The starting design was a 72-residue helical minibinder that lay against its target, a CoA-binding domain-containing protein, mainly through its third helix. Every structure and binding outcome here was computed, with no experimental measurement behind it.

Target sequence: MILADLGERRALLARSTSIAMVGASNDPLRPSYTVFSFLRTAGAFTVTPINPKLEEIDGIRAFASLTEYARVHGAPDIVDVFRNPASVLPIVDESIAIGARAIWFQYGVINDEAIERADAAGLDVVVDRCIKVEIARFTGGLATAGLNSGIISSRRTGVR

Starting binder: FQEEMREFFRELARRYEGDSAALHRAFREWLEREKERMRRESGGSPEGDEAIWQFSTMMQFLFNMVLLELAQ

Computed backbone of the complex, before any changes:
Amino acid sequence: MILADLGERRALLARSTSIAMVGASNDPLRPSYTVFSFLRTAGAFTVTPINPKLEEIDGIRAFASLTEYARVHGAPDIVDVFRNPASVLPIVDESIAIGARAIWFQYGVINDEAIERADAAGLDVVVDRCIKVEIARFTGGLATAGLNSGIISSRRTGVR
Amino acid sequence: FQEEMREFFRELARRYEGDSAALHRAFREWLEREKERMRRESGGSPEGDEAIWQFSTMMQFLFNMVLLELAQ
């Protein structure tokens, strides 16, 4: 199901523990590194980098693919995607094959075919959102409508 | 570079203080104009499309980090 509503995304995060981050980076200037670091230290999640060019990020073993990840850890709750939109269809196919429960496309990662394929396969789908920003909304400190791509009044959810 | 963009977004947020709808509209319009300019300059090449995606992701990330900072 495409999780367009704030409450749906909150429910997904509340029921999730394992996150496989595709396109994770060891470059501290990349958003994926900041998000990886945040998730690793937040305490609620076990985040694992998926990057064929890396052995590890900050002491956490990286896997070359979701298939290799699943061989060790089984199906992740969330596949978090920091990749060029043109390259995400194979990631969707792999996510379906390993039994991932949800796929989360980060800011700017928008591919309508990939979204439709993931949704048709029964995955929960988040599009064009940052998982760090969404967690900040749900744990407090959210004071303005500026924390999502839509328009909401402060202290209201699911509006506009 | 990133700090310069953060300051740009802080100034944008100050300009639209009290009008979140206008702020987000201004950011989206700015971002789409920049992406279109980059697309024209690259001629639609795969290398250009990669750069546009990376730019869009970074700008949205920085904008939202500034908004989180200002909400505290």

Along helix 3, Glu50 hydrogen-bonded to the target's Asn84, and Trp53 rested on the target stretch from Phe82 to Pro85. The binder's Thr57, Gln60 and Asn64 gathered around target Tyr107, while its Met58 and Phe61 met target Pro31. Met65, Leu68 and Ala71 continued this face of the helix.

## Mutant 1: Met65→Glu

The binder's Met65 lay against target Lys132. In summary, Met65→Glu was a predicted setback. The glutamate formed a salt bridge with Lys132, and the binder shifted. Lysine has a long hydrocarbon stem, and methionine's nonpolar contact with it may have been worth more than a charge pair that must shed water to form.

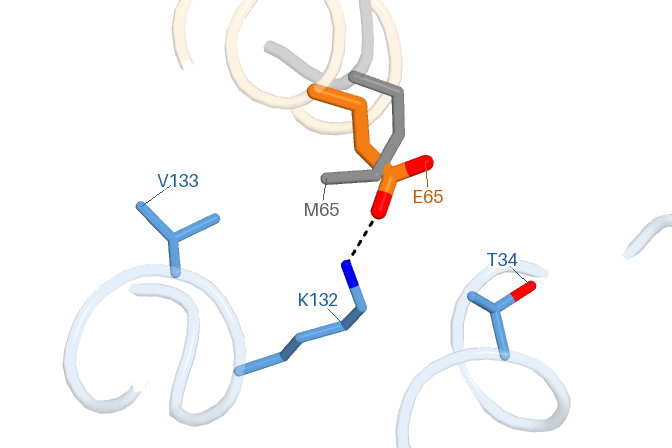
Met65→Glu, with the old side chain in gray, the new one in orange, and target Thr34, Lys132 and Val133 in blue. In every panel, a dashed line is a polar contact in that particular model; the text goes by what most predictions agree on, which may be fewer bonds.

## Mutant 2: Met58→Leu

The binder's Met58 rested on target Pro31. As for Met58→Leu, the binder was predicted to bind about as well as before. Leucine kept that contact, suggesting that either nonpolar side chain could cover the proline ring. Methionine stayed.

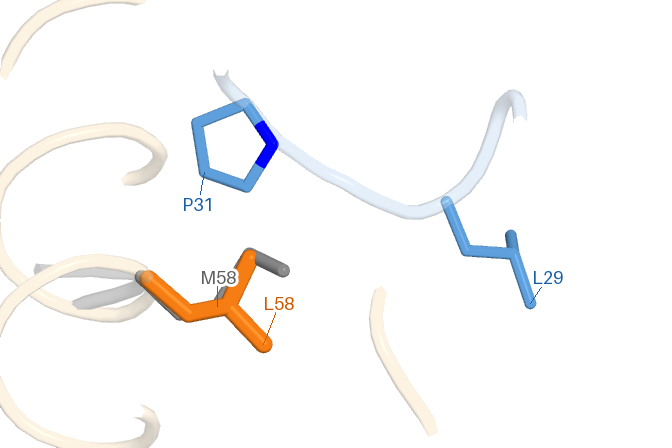
Met58→Leu beside target Leu29 and Pro31.

## Mutant 3: Ser56→Asp

Ser56, on helix 3, only grazed target Gly108. After Ser56→Asp, the binder was expected to bind more tightly. Aspartate itself still made little contact, but its neighbors gained: Trp53 reached target Gly108, Gln60 hydrogen-bonded to target Asp128, and Asn64 met target Val133. The benefit was therefore probably indirect. This mutant became the working design, the base for further swaps.

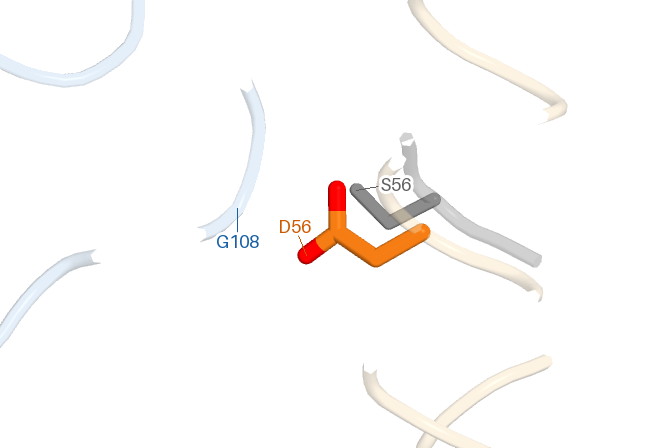
Ser56→Asp near target Gly108.

## Mutant 4: Met65→Glu with Asp56 present

In the working design, Met65 still leaned on target Lys132. Were the binder to take on Met65→Glu here, the prediction ran, the result would be a loss of binding. The salt bridge formed again, and again seemed a poor trade for nonpolar packing. The swap was dropped.

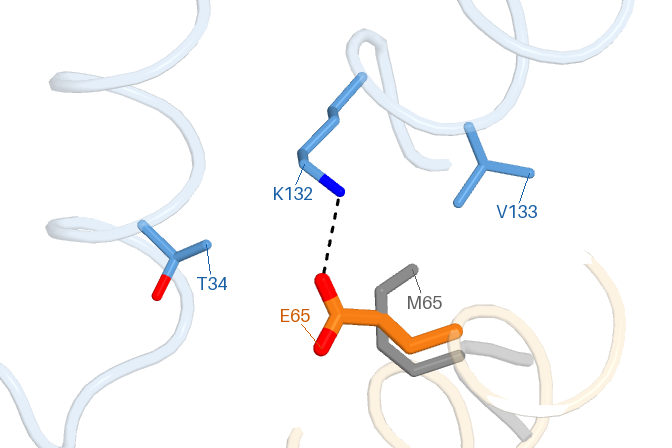
Met65→Glu among target Thr34, Lys132 and Val133.

## Mutant 5: Gln60→Met

The binder's Gln60 lay on target Tyr107 and hydrogen-bonded to target Asp128. The computed verdict on Gln60→Met was a setback. Methionine kept the tyrosine contact but lost the hydrogen bond. The binder moved, its Leu67 reaching target Ile151 as its Asn64 left target Val133. A nonpolar side chain may have been a poor neighbor for the charged Asp128, and glutamine stayed.

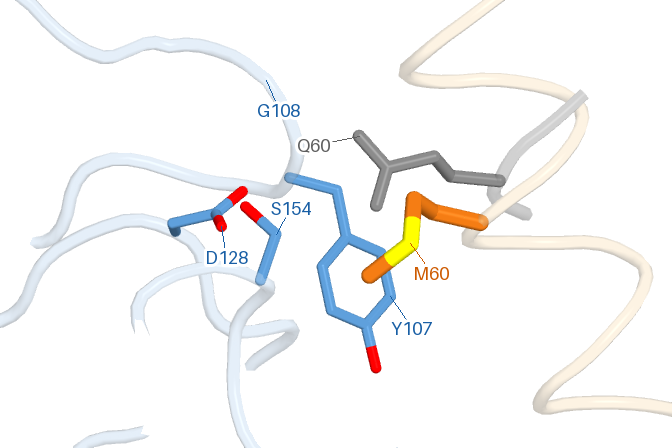
Gln60→Met with target Tyr107, Gly108, Asp128 and Ser154.

## Mutant 6: Gln60→Ser

This swap shortened the same link to target Tyr107 and Asp128 but kept it polar. As for Gln60→Ser, modelled binding ended up about where it had been. Serine touched Tyr107 without bonding to Asp128, so that bond was apparently dispensable. The repositioned binder lost contacts from Trp53 to target Gly108 and from Asn64 to target Val133. In possible compensation, its Asp56 formed a salt bridge with target Arg155, its Arg28 leaned on that arginine, and its Ala71 met target Leu147. The swap was not kept.

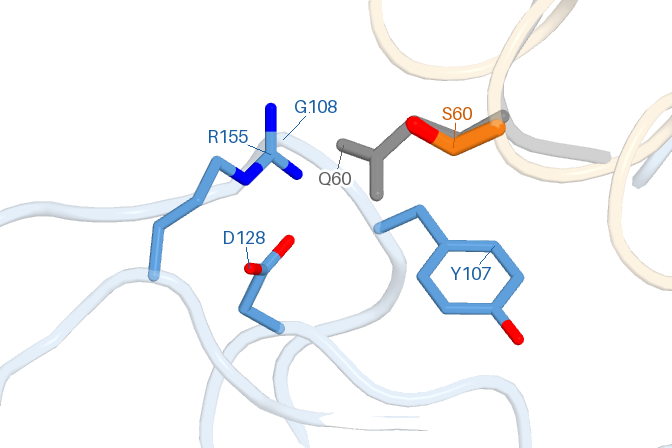
Gln60→Ser with target Tyr107, Gly108, Asp128 and Arg155.

## Mutant 7: His24→Asn

His24, on the binder's second helix, had no lasting contact with the target. After His24→Asn, the binder was expected to bind as before. It sat somewhat differently, but asparagine found no partner either, so exchanging these polar residues seemed to matter little. Histidine remained.

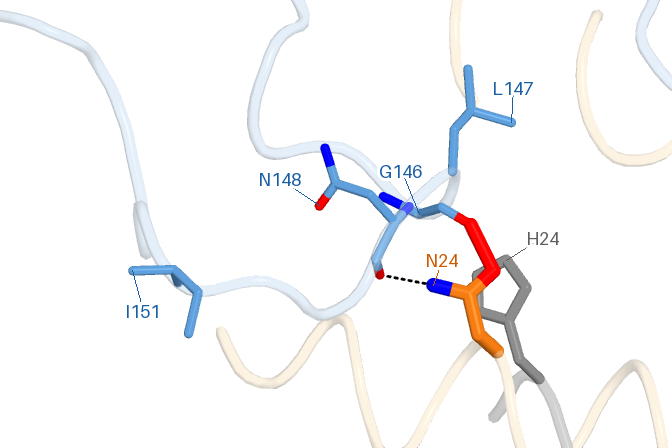
His24→Asn near target Gly146, Leu147, Asn148 and Ile151.

## Mutant 8: His24→Trp

The same unengaged histidine gave way to a larger ring system. Were the binder to adopt His24→Trp, the modelled result would be weaker binding. Yet tryptophan lay against target Asn148 and Gly150, and binder Leu68 gained target Leu142. The added contacts did not explain the loss, though a bulky hydrophobic group may have suited this spot poorly. The working design was unchanged.

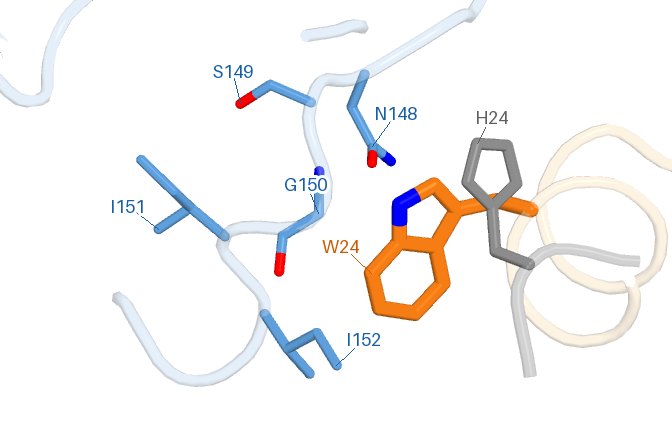
His24→Trp beside the target stretch from Asn148 to Ile152.

## Mutant 9: Leu67→Val

Leu67 sat on helix 3 without consistently touching the target. In summary, Leu67→Val was computed to be a neutral change. The binder shifted, but valine was equally unengaged, so the position probably contributed little. Leucine was retained.

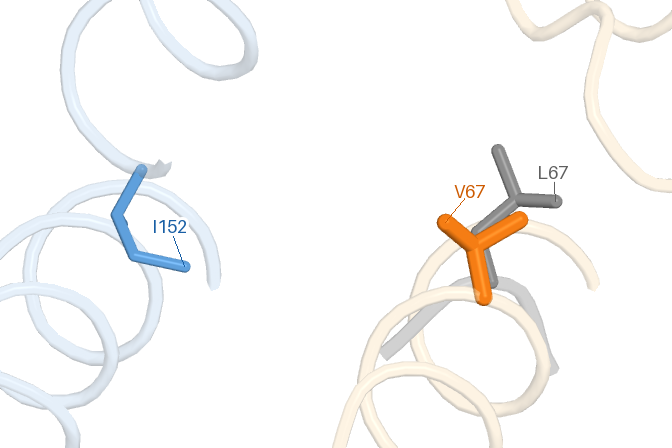
Leu67→Val near target Ile152.

## Mutant 10: Asn64→His

The binder's Asn64 hydrogen-bonded to target Tyr107 and nestled against it and target Val133. As for Asn64→His, the binder ended up with better predicted binding. Histidine preserved these interactions, while a shift brought binder Asp56 more fully onto target Gly108. Its ring plausibly offered a broader packing surface without sacrificing the hydrogen bond. His64 joined Asp56 in the working design.

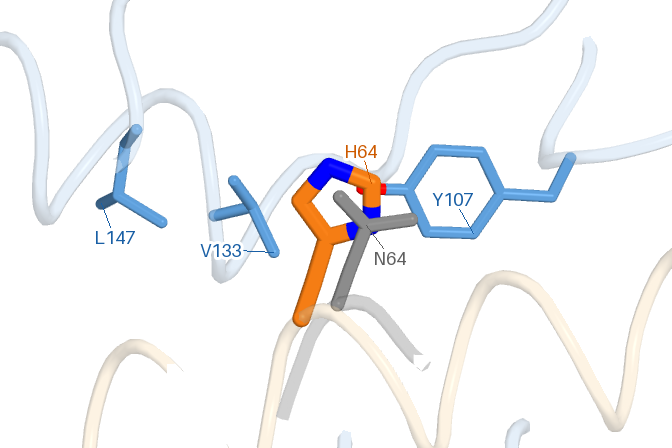
Asn64→His with target Tyr107, Val133 and Leu147.

## Mutant 11: His24→Ile

In the new working design, His24 touched target Leu147. After His24→Ile, the binder was expected to bind more loosely. Isoleucine held no stable contact, and the binder moved, although its Trp53 picked up target Phe82. Together with the asparagine and tryptophan results, this suggested that position 24 preferred a polar side chain to a hydrophobic one. The swap was discarded.

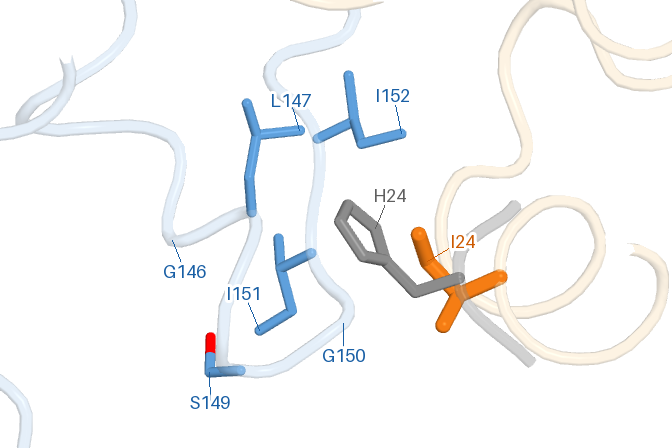
His24→Ile near target Gly146, Leu147 and Ser149 through Ile152.

## Mutant 12: Leu68→Phe

Leu68, near the end of helix 3, rested on target Ala136. Had the binder taken on Leu68→Phe, the predicted result would have been a loss of binding. Phenylalanine touched target Val133 and Arg137 as well as Ala136, and binder Trp53 gained target Phe82. The binder also moved, so the rigid ring may have won its contacts at the expense of the overall fit. Leucine stayed.

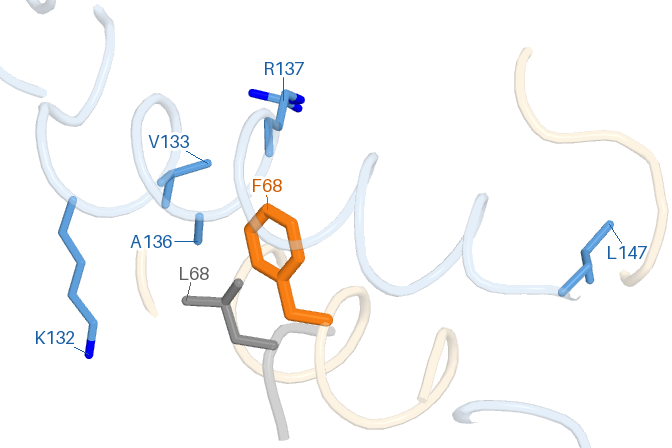
Leu68→Phe among target Lys132, Val133, Ala136, Arg137 and Leu147.

## Mutant 13: Thr57→Asn

The binder's Thr57 hydrogen-bonded to the backbone of target Tyr107. The computed verdict on Thr57→Asn was an improvement. Asparagine also bonded to that backbone, and binder Trp53 settled onto target Phe82. The amide's longer reach perhaps allowed a more comfortable geometry. The Phe82 contact alone was an unlikely explanation, having also appeared in mutants that fared worse. Asn57 was carried forward.

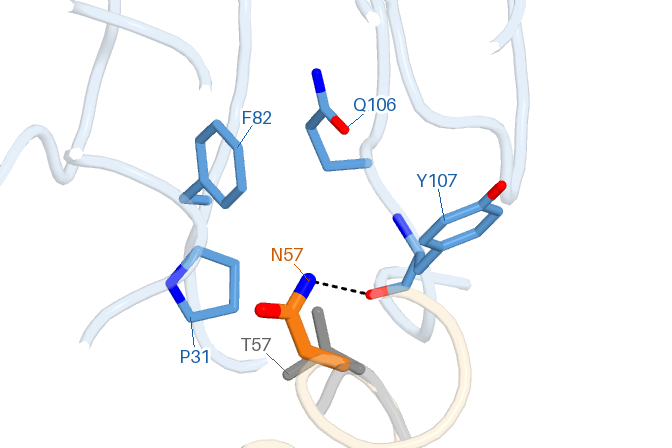
Thr57→Asn with target Pro31, Phe82, Gln106 and Tyr107.

## Mutant 14: Met58→Leu with Asn57 present

The binder's Met58, next to the new asparagine, still covered target Pro31. As for Met58→Leu in this setting, predicted binding ended up much the same. Leucine again took over the proline contact, supporting the idea that the two residues were interchangeable here. The working design kept methionine.

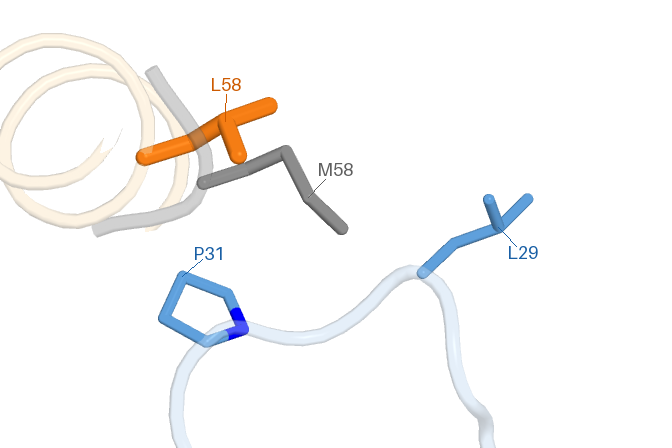
Met58→Leu next to target Leu29 and Pro31.

## Mutant 15: Asn57→Tyr

The binder's Asn57 held the hydrogen bond to the backbone of target Tyr107. After Asn57→Tyr, the binder was expected to bind far more loosely. Tyrosine lost that bond and pressed against target Pro31 and Phe82. The binder shifted, its Asp56 leaving target Gly108 while its Ser20 touched target Leu147 and bonded to that residue's backbone. The large ring probably displaced the helix from a site suited to a compact polar group. Asparagine stayed.

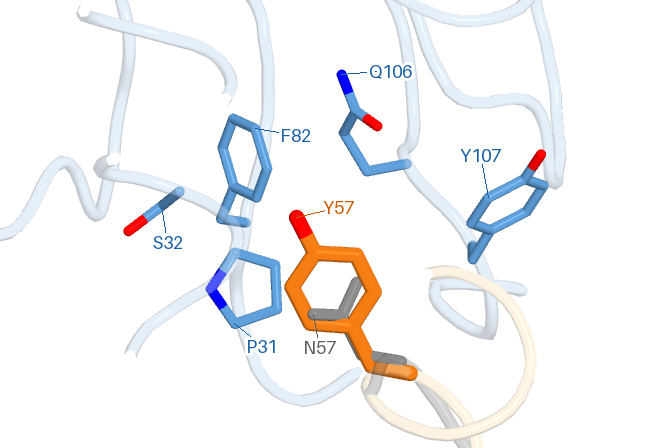
Asn57→Tyr among target Pro31, Ser32, Phe82, Gln106 and Tyr107.

## Mutant 16: Leu68→Met

The binder's Leu68 now contacted target Ala136 and Leu147. Were the binder to take on Leu68→Met, the computed result would be essentially no change in binding. As the binder shifted, methionine kept Ala136 and traded Leu147 for target Val133. A flexible chain could presumably adapt where phenylalanine could not. The swap was not adopted.

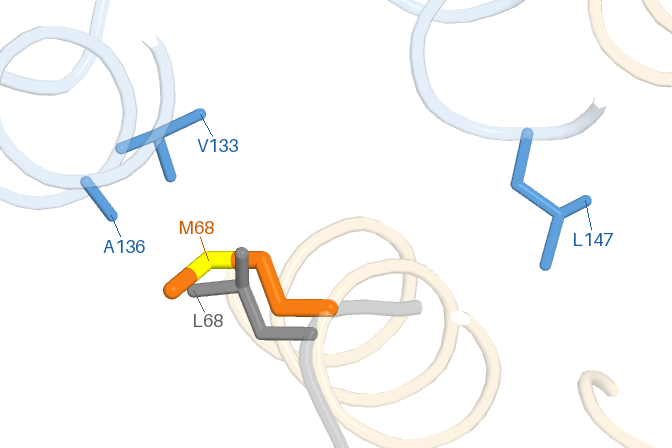
Leu68→Met with target Val133, Ala136 and Leu147.

## What the target wanted

The best design carried Ser56→Asp + Thr57→Asn + Asn64→His. It was predicted to bind far better than the starting design, with a confidently modelled interface.

Final binder: FQEEMREFFRELARRYEGDSAALHRAFREWLEREKERMRRESGGSPEGDEAIWQFDNMMQFLFHMVLLELAQ

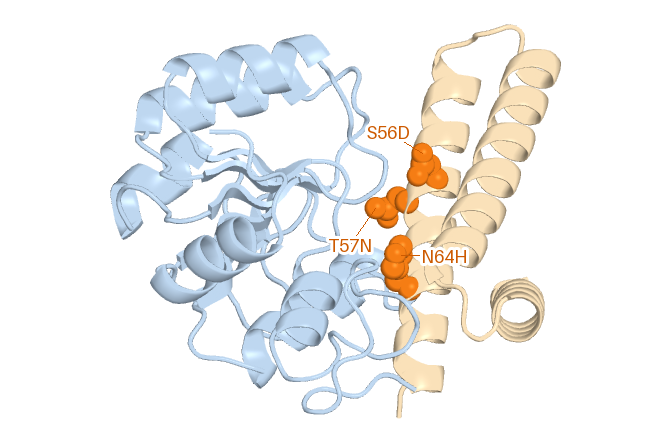
The final complex, with the target in pale blue, the binder in pale orange, and the changed side chains Asp56, Asn57 and His64 as orange spheres.

The predictions favored polar residues around target Tyr107: a compact partner for its backbone at binder position 57, best of all asparagine; glutamine or serine at 60; and histidine at 64, able both to pack and to hydrogen-bond. Aspartate was favored at 56, despite lying near the like charge of target Asp128.

Around this center, they favored nonpolar packing: methionine or leucine at 58 on target Pro31 and at 68 on target Ala136, and methionine at 65 on target Lys132. The binder's Trp53 covered the target's Phe82 to Pro85, Gly108 and Val109, and its Phe61 met target Pro31, Thr34 and Cys130. Neither aromatic was swapped, so their importance was inferred from structure alone, as was that of the polar links from binder Gln2, Ser20, Arg28 and Glu50.

The predictions disfavored tyrosine at 57 most strongly, followed by phenylalanine at 68, glutamate at 65, and the hydrophobic residues tried at 24 and 60. Extra contacts or a new salt bridge did not ensure better predicted binding; the gains came from modest polar swaps that preserved existing interactions.